# Nanobody designs against a ubiquitin-like domain-containing protein

The target is a ubiquitin-like domain-containing protein from *Didymodactylos carnosus*.

Target sequence, possibly a single domain: MALVDTAVYFDYSIKMIQLRPSDKLFDIENTLKNDLEVDMNVHHIQFFDNRVGKYVNLDENYFNGANELLLWSKNAIIELQVVSQQEQQQQQQGIDIIF

Starting nanobody, numbered sequentially along the chain: QVQLVESGGGLVQPGGSLRLSCAASGSTGIVIYNGWYRQAPGKQRELVAHITNPGRINYADSVKGRFTISRDNAKNTVYLQMNSLKPEDTAVYYCNEILWDGGDEYFRIGDPDTSWGQGTQVTVSS

Every structure and binding outcome here comes from prediction rather than measurement.

## Design 1

The binder receives phenylalanine in place of Tyr33 and leucine in place of Ile98. Predicted binding moves sharply downward. Originally Tyr33 rests against target Ile14, which binder Ile98 only grazes. The variant has no reliable pose to explain the loss, and the starting nanobody remains the incumbent, the best design so far.

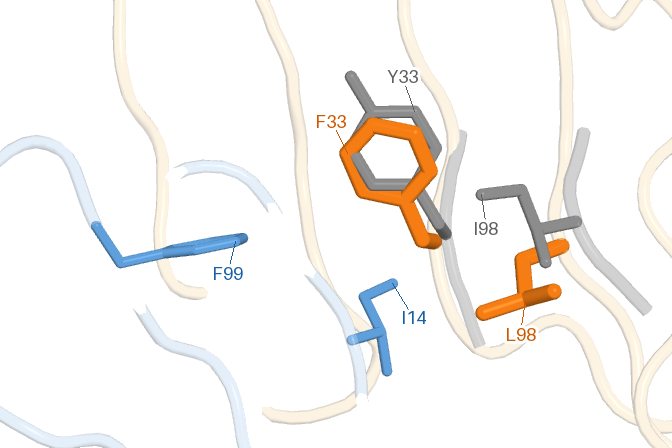
Phenylalanine in place of Tyr33 and leucine in place of Ile98, overlaid on the earlier pose near target Ile14 and Phe99, with old side chains gray, new ones orange and target residues blue. The close-ups each come from a single predicted structure, whose polar contacts are dashed; only those that persist from model to model count as bonds in the text.

## Design 2

Methionine in place of Tyr33, with glutamine in place of Asp104, weakens predicted binding. Met33 keeps target Ile14 and adds Tyr9, but neutral Gln104 gives up the salt bridge to target Lys15. Hydrogen bonds from binder CDR2 to target Gln81 and Ile97 also disappear, and these losses may outweigh the added packing.

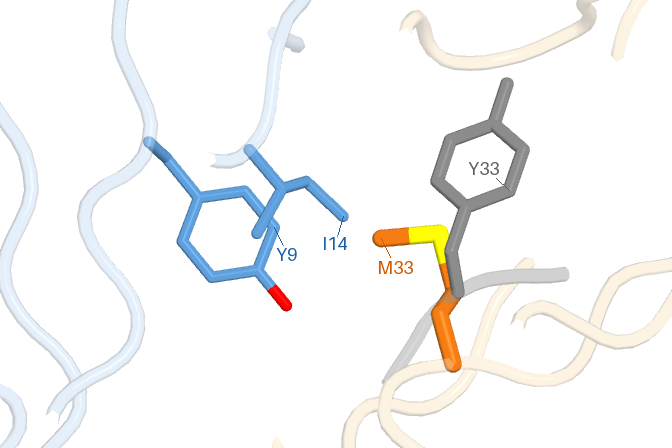
Methionine in place of Tyr33, beside target Tyr9 and Ile14.

## Design 3

Binding is modelled for lysine in place of Tyr33 and isoleucine in place of Thr52, which together hurt it greatly. The original residues touch target Ile14, Tyr9 and Phe99, while the variant cannot be placed with confidence. A charge on this greasy patch is a plausible cause.

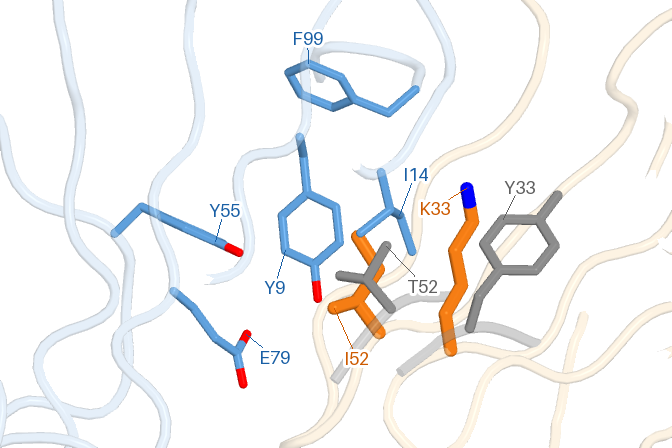
Lysine in place of Tyr33 and isoleucine in place of Thr52, with target Tyr9, Ile14 and Phe99.

## Design 4

With proline in place of Tyr59 and valine in place of Phe107, the nanobody is predicted to bind more weakly. Val107 keeps the backbone hydrogen bond to target Ile14 but seems too short to cover Ile14 and Met16 as the ring does. Pro59 loses a faint contact with target Ile98.

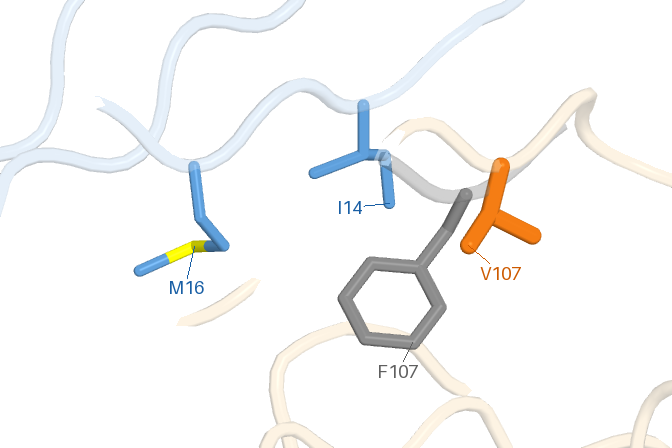
Valine in place of Phe107, beside target Ile14 and Met16.

## Design 5

The swaps are asparagine in place of Trp100 and tryptophan in place of Glu105. Predicted binding falls steeply. In the incumbent, Trp100 lies against target Asp5 and Met16, and Glu105 pairs with the Met16 backbone. Losing the large ring at 100 may matter, but no dependable pose emerges.

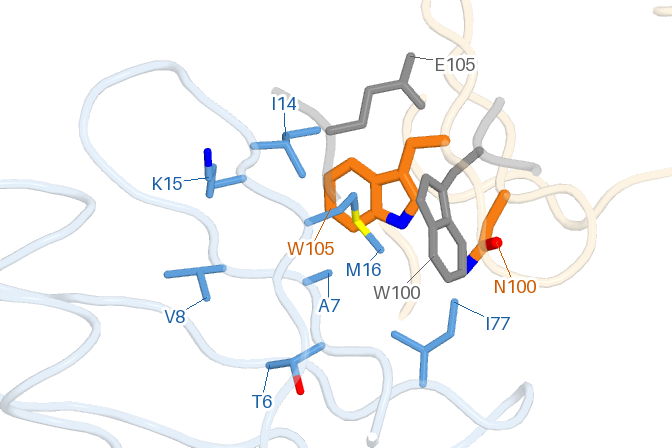
Asparagine in place of Trp100 and tryptophan in place of Glu105, overlaid on the earlier pose near target Lys15, Met16 and Ile77.

## Design 6

Tryptophan in place of Tyr33, with tyrosine in place of Asn53, improves predicted binding. Trp33 retains target Ile14 and reaches Phe99. Tyr53 trades hydrogen bonds to target Tyr9 and Asn75 for packing against Asn75 and Ile77. The larger aromatic surfaces probably bury more of the target, and both swaps enter the incumbent.

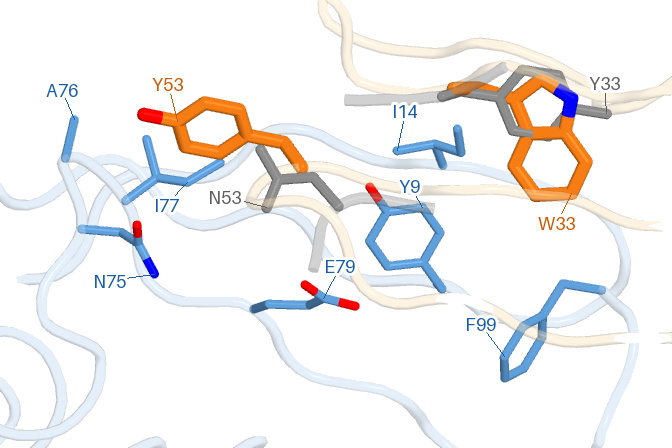
Tryptophan in place of Tyr33 and tyrosine in place of Asn53, with target Ile14, Asn75, Ile77 and Phe99.

## Design 7

Binding is computed for glutamate in place of Asp104 and glutamine in place of Glu105, which together help it. Asp104 has no stable contact in the current incumbent, whereas Glu104 reaches target Ile17 and Gln18 and hydrogen-bonds to the Gln18 backbone, perhaps through its extra length. Gln105 preserves backbone pairing with target Met16. Both swaps carry forward.

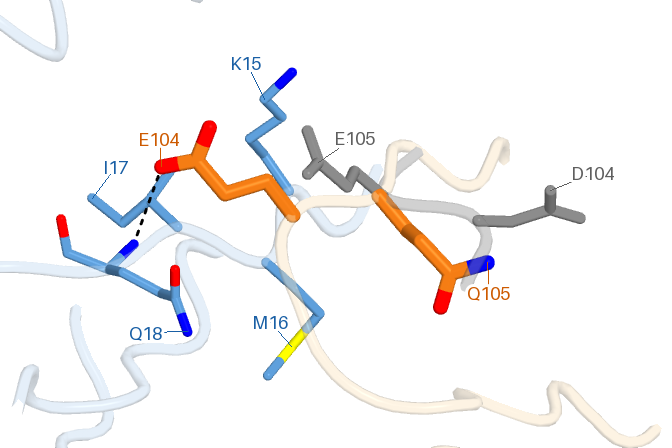
Glutamate in place of Asp104 and glutamine in place of Glu105, along target Lys15 to Gln18.

## Design 8

With histidine in place of Asn58 and alanine in place of Arg108, the nanobody is expected to bind more weakly. Position 108 stays peripheral, but His58 loosens the contact with target Asp96, and binder Tyr59 and Lys64 lose hydrogen bonds to target Asp96 and Gly94. A poorer hold on this tail may explain the decline.

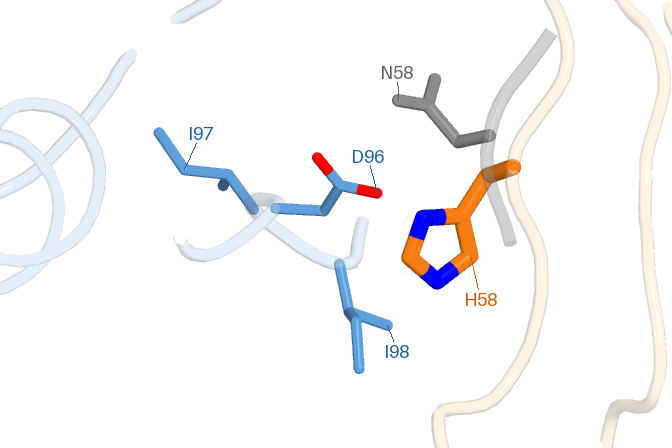
Histidine in place of Asn58, near target Asp96, Ile97 and Ile98.

## Design 9

This design has tryptophan in place of Gln105 and tyrosine in place of Phe107. Predicted binding drops far below the incumbent's. Both positions keep their backbone bonds to target Met16 and Ile14, and Tyr107 adds packing against Met16, so the contacts do not explain the result.

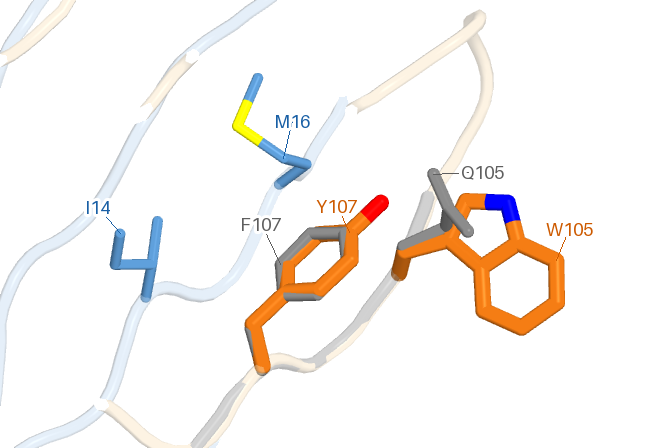
Tryptophan in place of Gln105 and tyrosine in place of Phe107, beside target Ile14 and Met16.

## Design 10

Tyrosine in place of His50, with leucine in place of Pro54, has little effect on predicted binding. Position 50 still only brushes the target's tail. Leu54 adds target Phe48 and a backbone hydrogen bond to Glu79, but lost contacts with target Gly94, Asp96 and Ile98 may offset this. The incumbent stands.

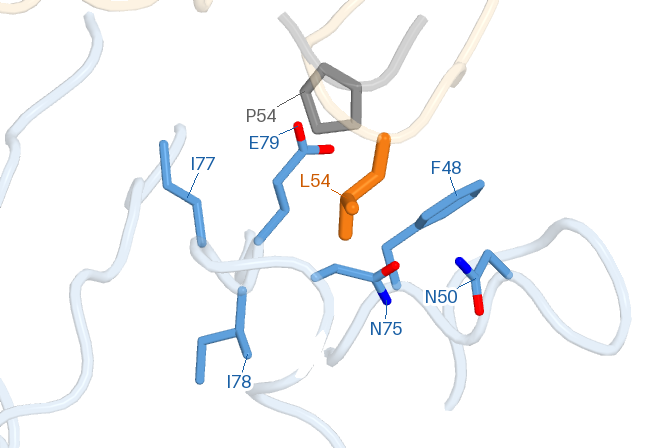
Leucine in place of Pro54, near target Phe48, Asn75 and Glu79.

## Design 11

Binding is modelled for valine in place of Gly103 and tyrosine in place of Arg108, which hurt it severely. Tyr108 settles against target Ser13, but Val103 makes no lasting contact, and binder Glu104 loses its packing against target Ile17 and its bond to Gln18. A shifted CDR3 loop is one possible cause.

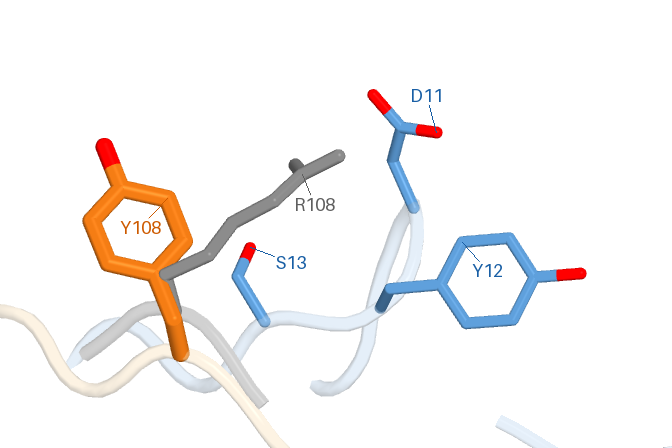
Tyrosine in place of Arg108, near target Asp11, Tyr12 and Ser13.

## Design 12

With arginine in place of both Asn58 and Tyr106, the nanobody is predicted to bind much more weakly. Arg106 retains target Ser13 and Lys15, though its charge may sit poorly beside that lysine. Arg58 leaves target Asp96 for Phe99, and binder Tyr59 and Lys64 again lose their hydrogen bonds to the tail.

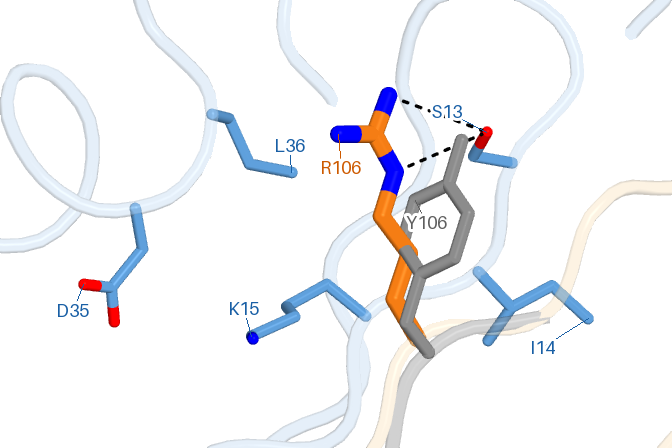
Arginine in place of Tyr106, near target Ser13, Lys15 and Leu36.

## Design 13

The swaps are aspartate in place of Gly103 and asparagine in place of Ile109. Predicted binding turns sharply downward, with no trustworthy pose. Ile109 pairs with the backbone of target Tyr12 and nestles among Tyr12, Ser13, Ile14 and Phe99. Polar asparagine probably suits this site poorly, although replacing the flexible glycine may contribute.

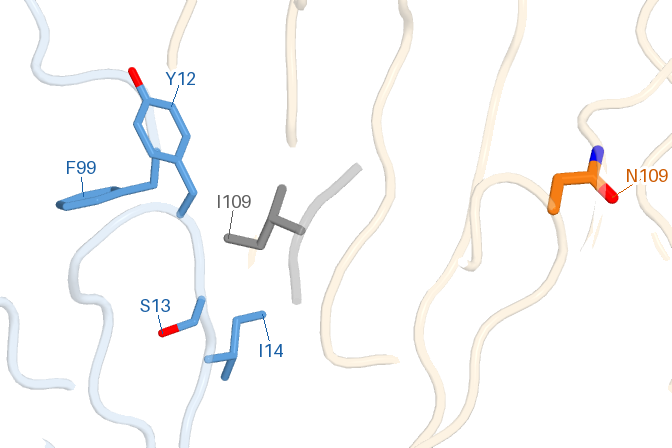
Asparagine in place of Ile109, overlaid on the earlier pose near target Tyr12, Ile14 and Phe99.

## Design 14

Isoleucine in place of Thr52, with tryptophan in place of Phe107, leaves predicted binding about level. Ile52 exchanges a hydrogen bond to target Glu79 for packing against Ile14 and Phe99. Trp107 reaches target Met16 while binder Ile32 loses it. The trades appear to cancel, and neither swap is kept.

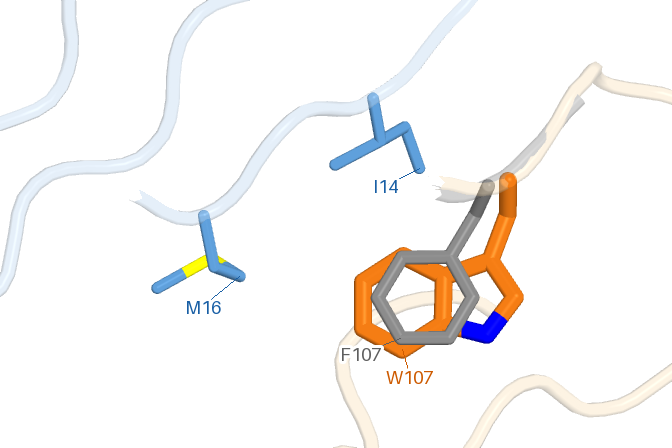
Tryptophan in place of Phe107, beside target Ile14 and Met16.

## Design 15

Binding is computed for valine in place of Pro54 and tryptophan in place of Gly103, which neither help nor hurt it appreciably. Val54 gains target Phe48 and a backbone hydrogen bond to Asn50. Trp103 finds no steady partner, and binder Glu104 loses target Ile17 and its bond to Gln18, possibly balancing the gain. The incumbent is unchanged.

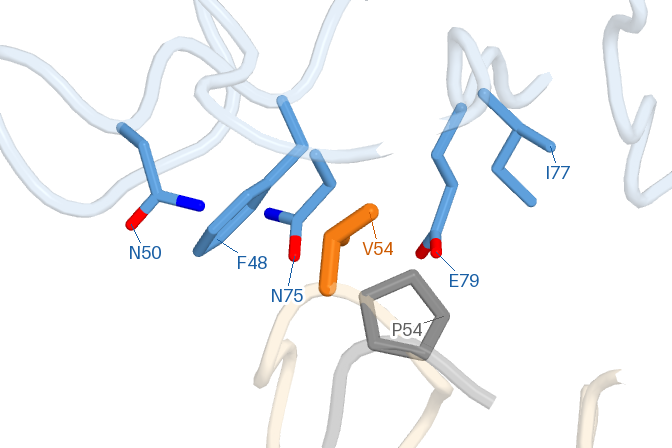
Valine in place of Pro54, near target Phe48, Asn50 and Glu79.

## Design 16

With threonine in place of Ile32 and proline in place of Gln105, the nanobody is expected to bind far more weakly, and its placement is uncertain. Threonine offers less nonpolar surface to target Ile14 and Met16. Proline lacks an amide hydrogen and may disrupt backbone pairing with Met16.

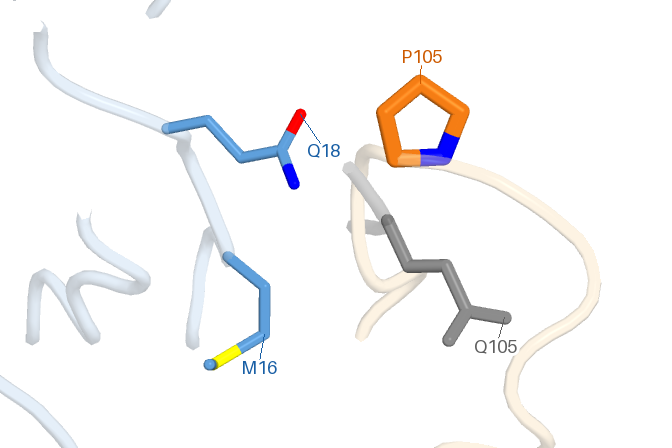
Proline in place of Gln105, overlaid on the earlier pose near target Met16 and Gln18.

## Design 17

This design has leucine in place of Pro54 and serine in place of Leu99. Predicted binding moves upward, and both swaps join the incumbent. Leu54 keeps target Asn75 and Glu79, and the backbones of binder residues 53 and 54 now bond to Glu79, plausibly because removing proline frees an amide. Position 99 has no steady target contact before or after. Leu54 makes the same bond in design 10 without a net gain, so it cannot take sole credit.

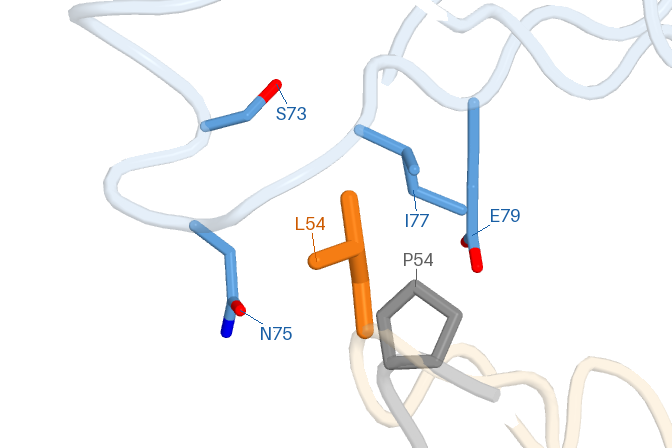
Leucine in place of Pro54, near target Asn75, Ile77 and Glu79.

## Design 18

Tyrosine in place of Glu104, with isoleucine in place of Phe107, has essentially no effect on predicted binding. Tyr104 removes a like charge near target Asp35 and hydrogen-bonds to Asp5, Lys15 and Gln18. Ile107 keeps its backbone bond to target Ile14 but loses the packing, which may cancel that benefit. Neither swap is retained.

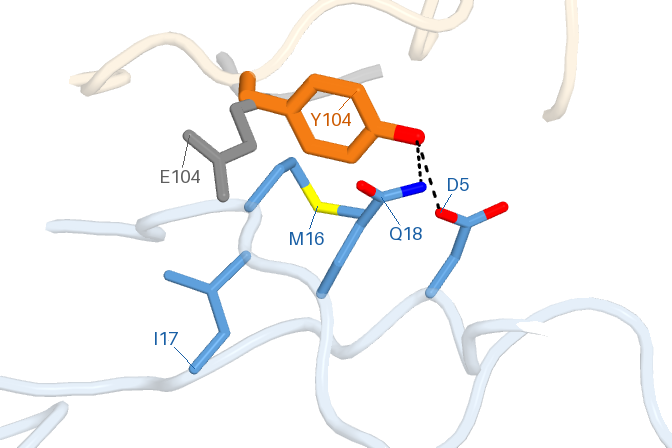
Tyrosine in place of Glu104, near target Asp5, Met16, Ile17 and Gln18.

## Design 19

Binding is modelled for lysine in place of Ile32 and leucine in place of Ile109, which hurt it greatly. Both isoleucines lie against target Ile14, and the variant yields no convincing pose. Burying a charge at 32 is a likely cost, though the altered branching at 109 may also matter.

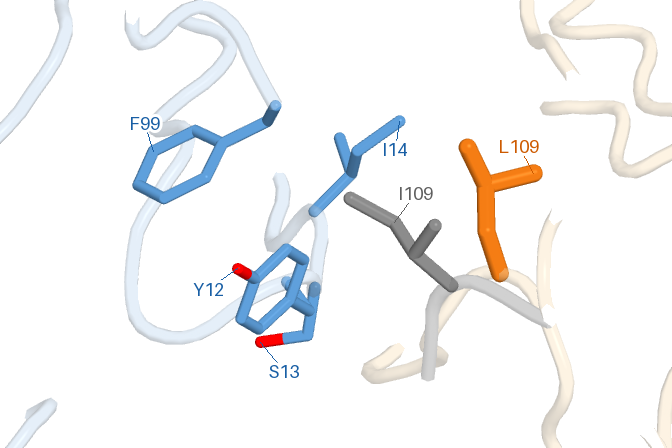
Leucine in place of Ile109, overlaid on the earlier pose near target Tyr12, Ile14 and Phe99.

## Final design and target preferences

Design 17 is the best overall, with a confidently modelled interface and far better predicted binding than the start. It carries Trp33, Tyr53, Leu54, Ser99, Glu104 and Gln105.

Final sequence: QVQLVESGGGLVQPGGSLRLSCAASGSTGIVIWNGWYRQAPGKQRELVAHITYLGRINYADSVKGRFTISRDNAKNTVYLQMNSLKPEDTAVYYCNEISWDGGEQYFRIGDPDTSWGQGTQVTVSS

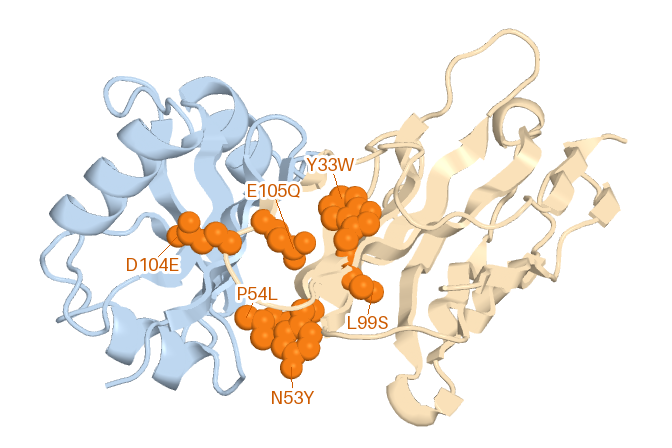
The final complex, with the target pale blue, the binder pale orange and side chains that differ from the start as orange spheres.

Because the swaps come in pairs, preferences at single positions are inferences. The predictions favor a CDR3 whose backbone at 105, 107 and 109 pairs with target Met16, Ile14 and Tyr12. Around this strand they favor nonpolar cover from binder Ile32, Trp33, Trp100 and Ile109, with phenylalanine or possibly tryptophan at 107. Position 104 appears to need enough length to reach target Ile17.

In CDR2, the predictions favor an aromatic residue at 53 against target Asn75 and Ile77, and a backbone at 54 free to bond to Glu79, as with leucine accompanied by binder Ser99. Binder Asn58, Tyr59 and Lys64 hold the target's tail around Asp96. The predictions disfavor designs with lysine at 32 or 33, asparagine at 100 or 109, proline or tryptophan at 105, or histidine or arginine at 58.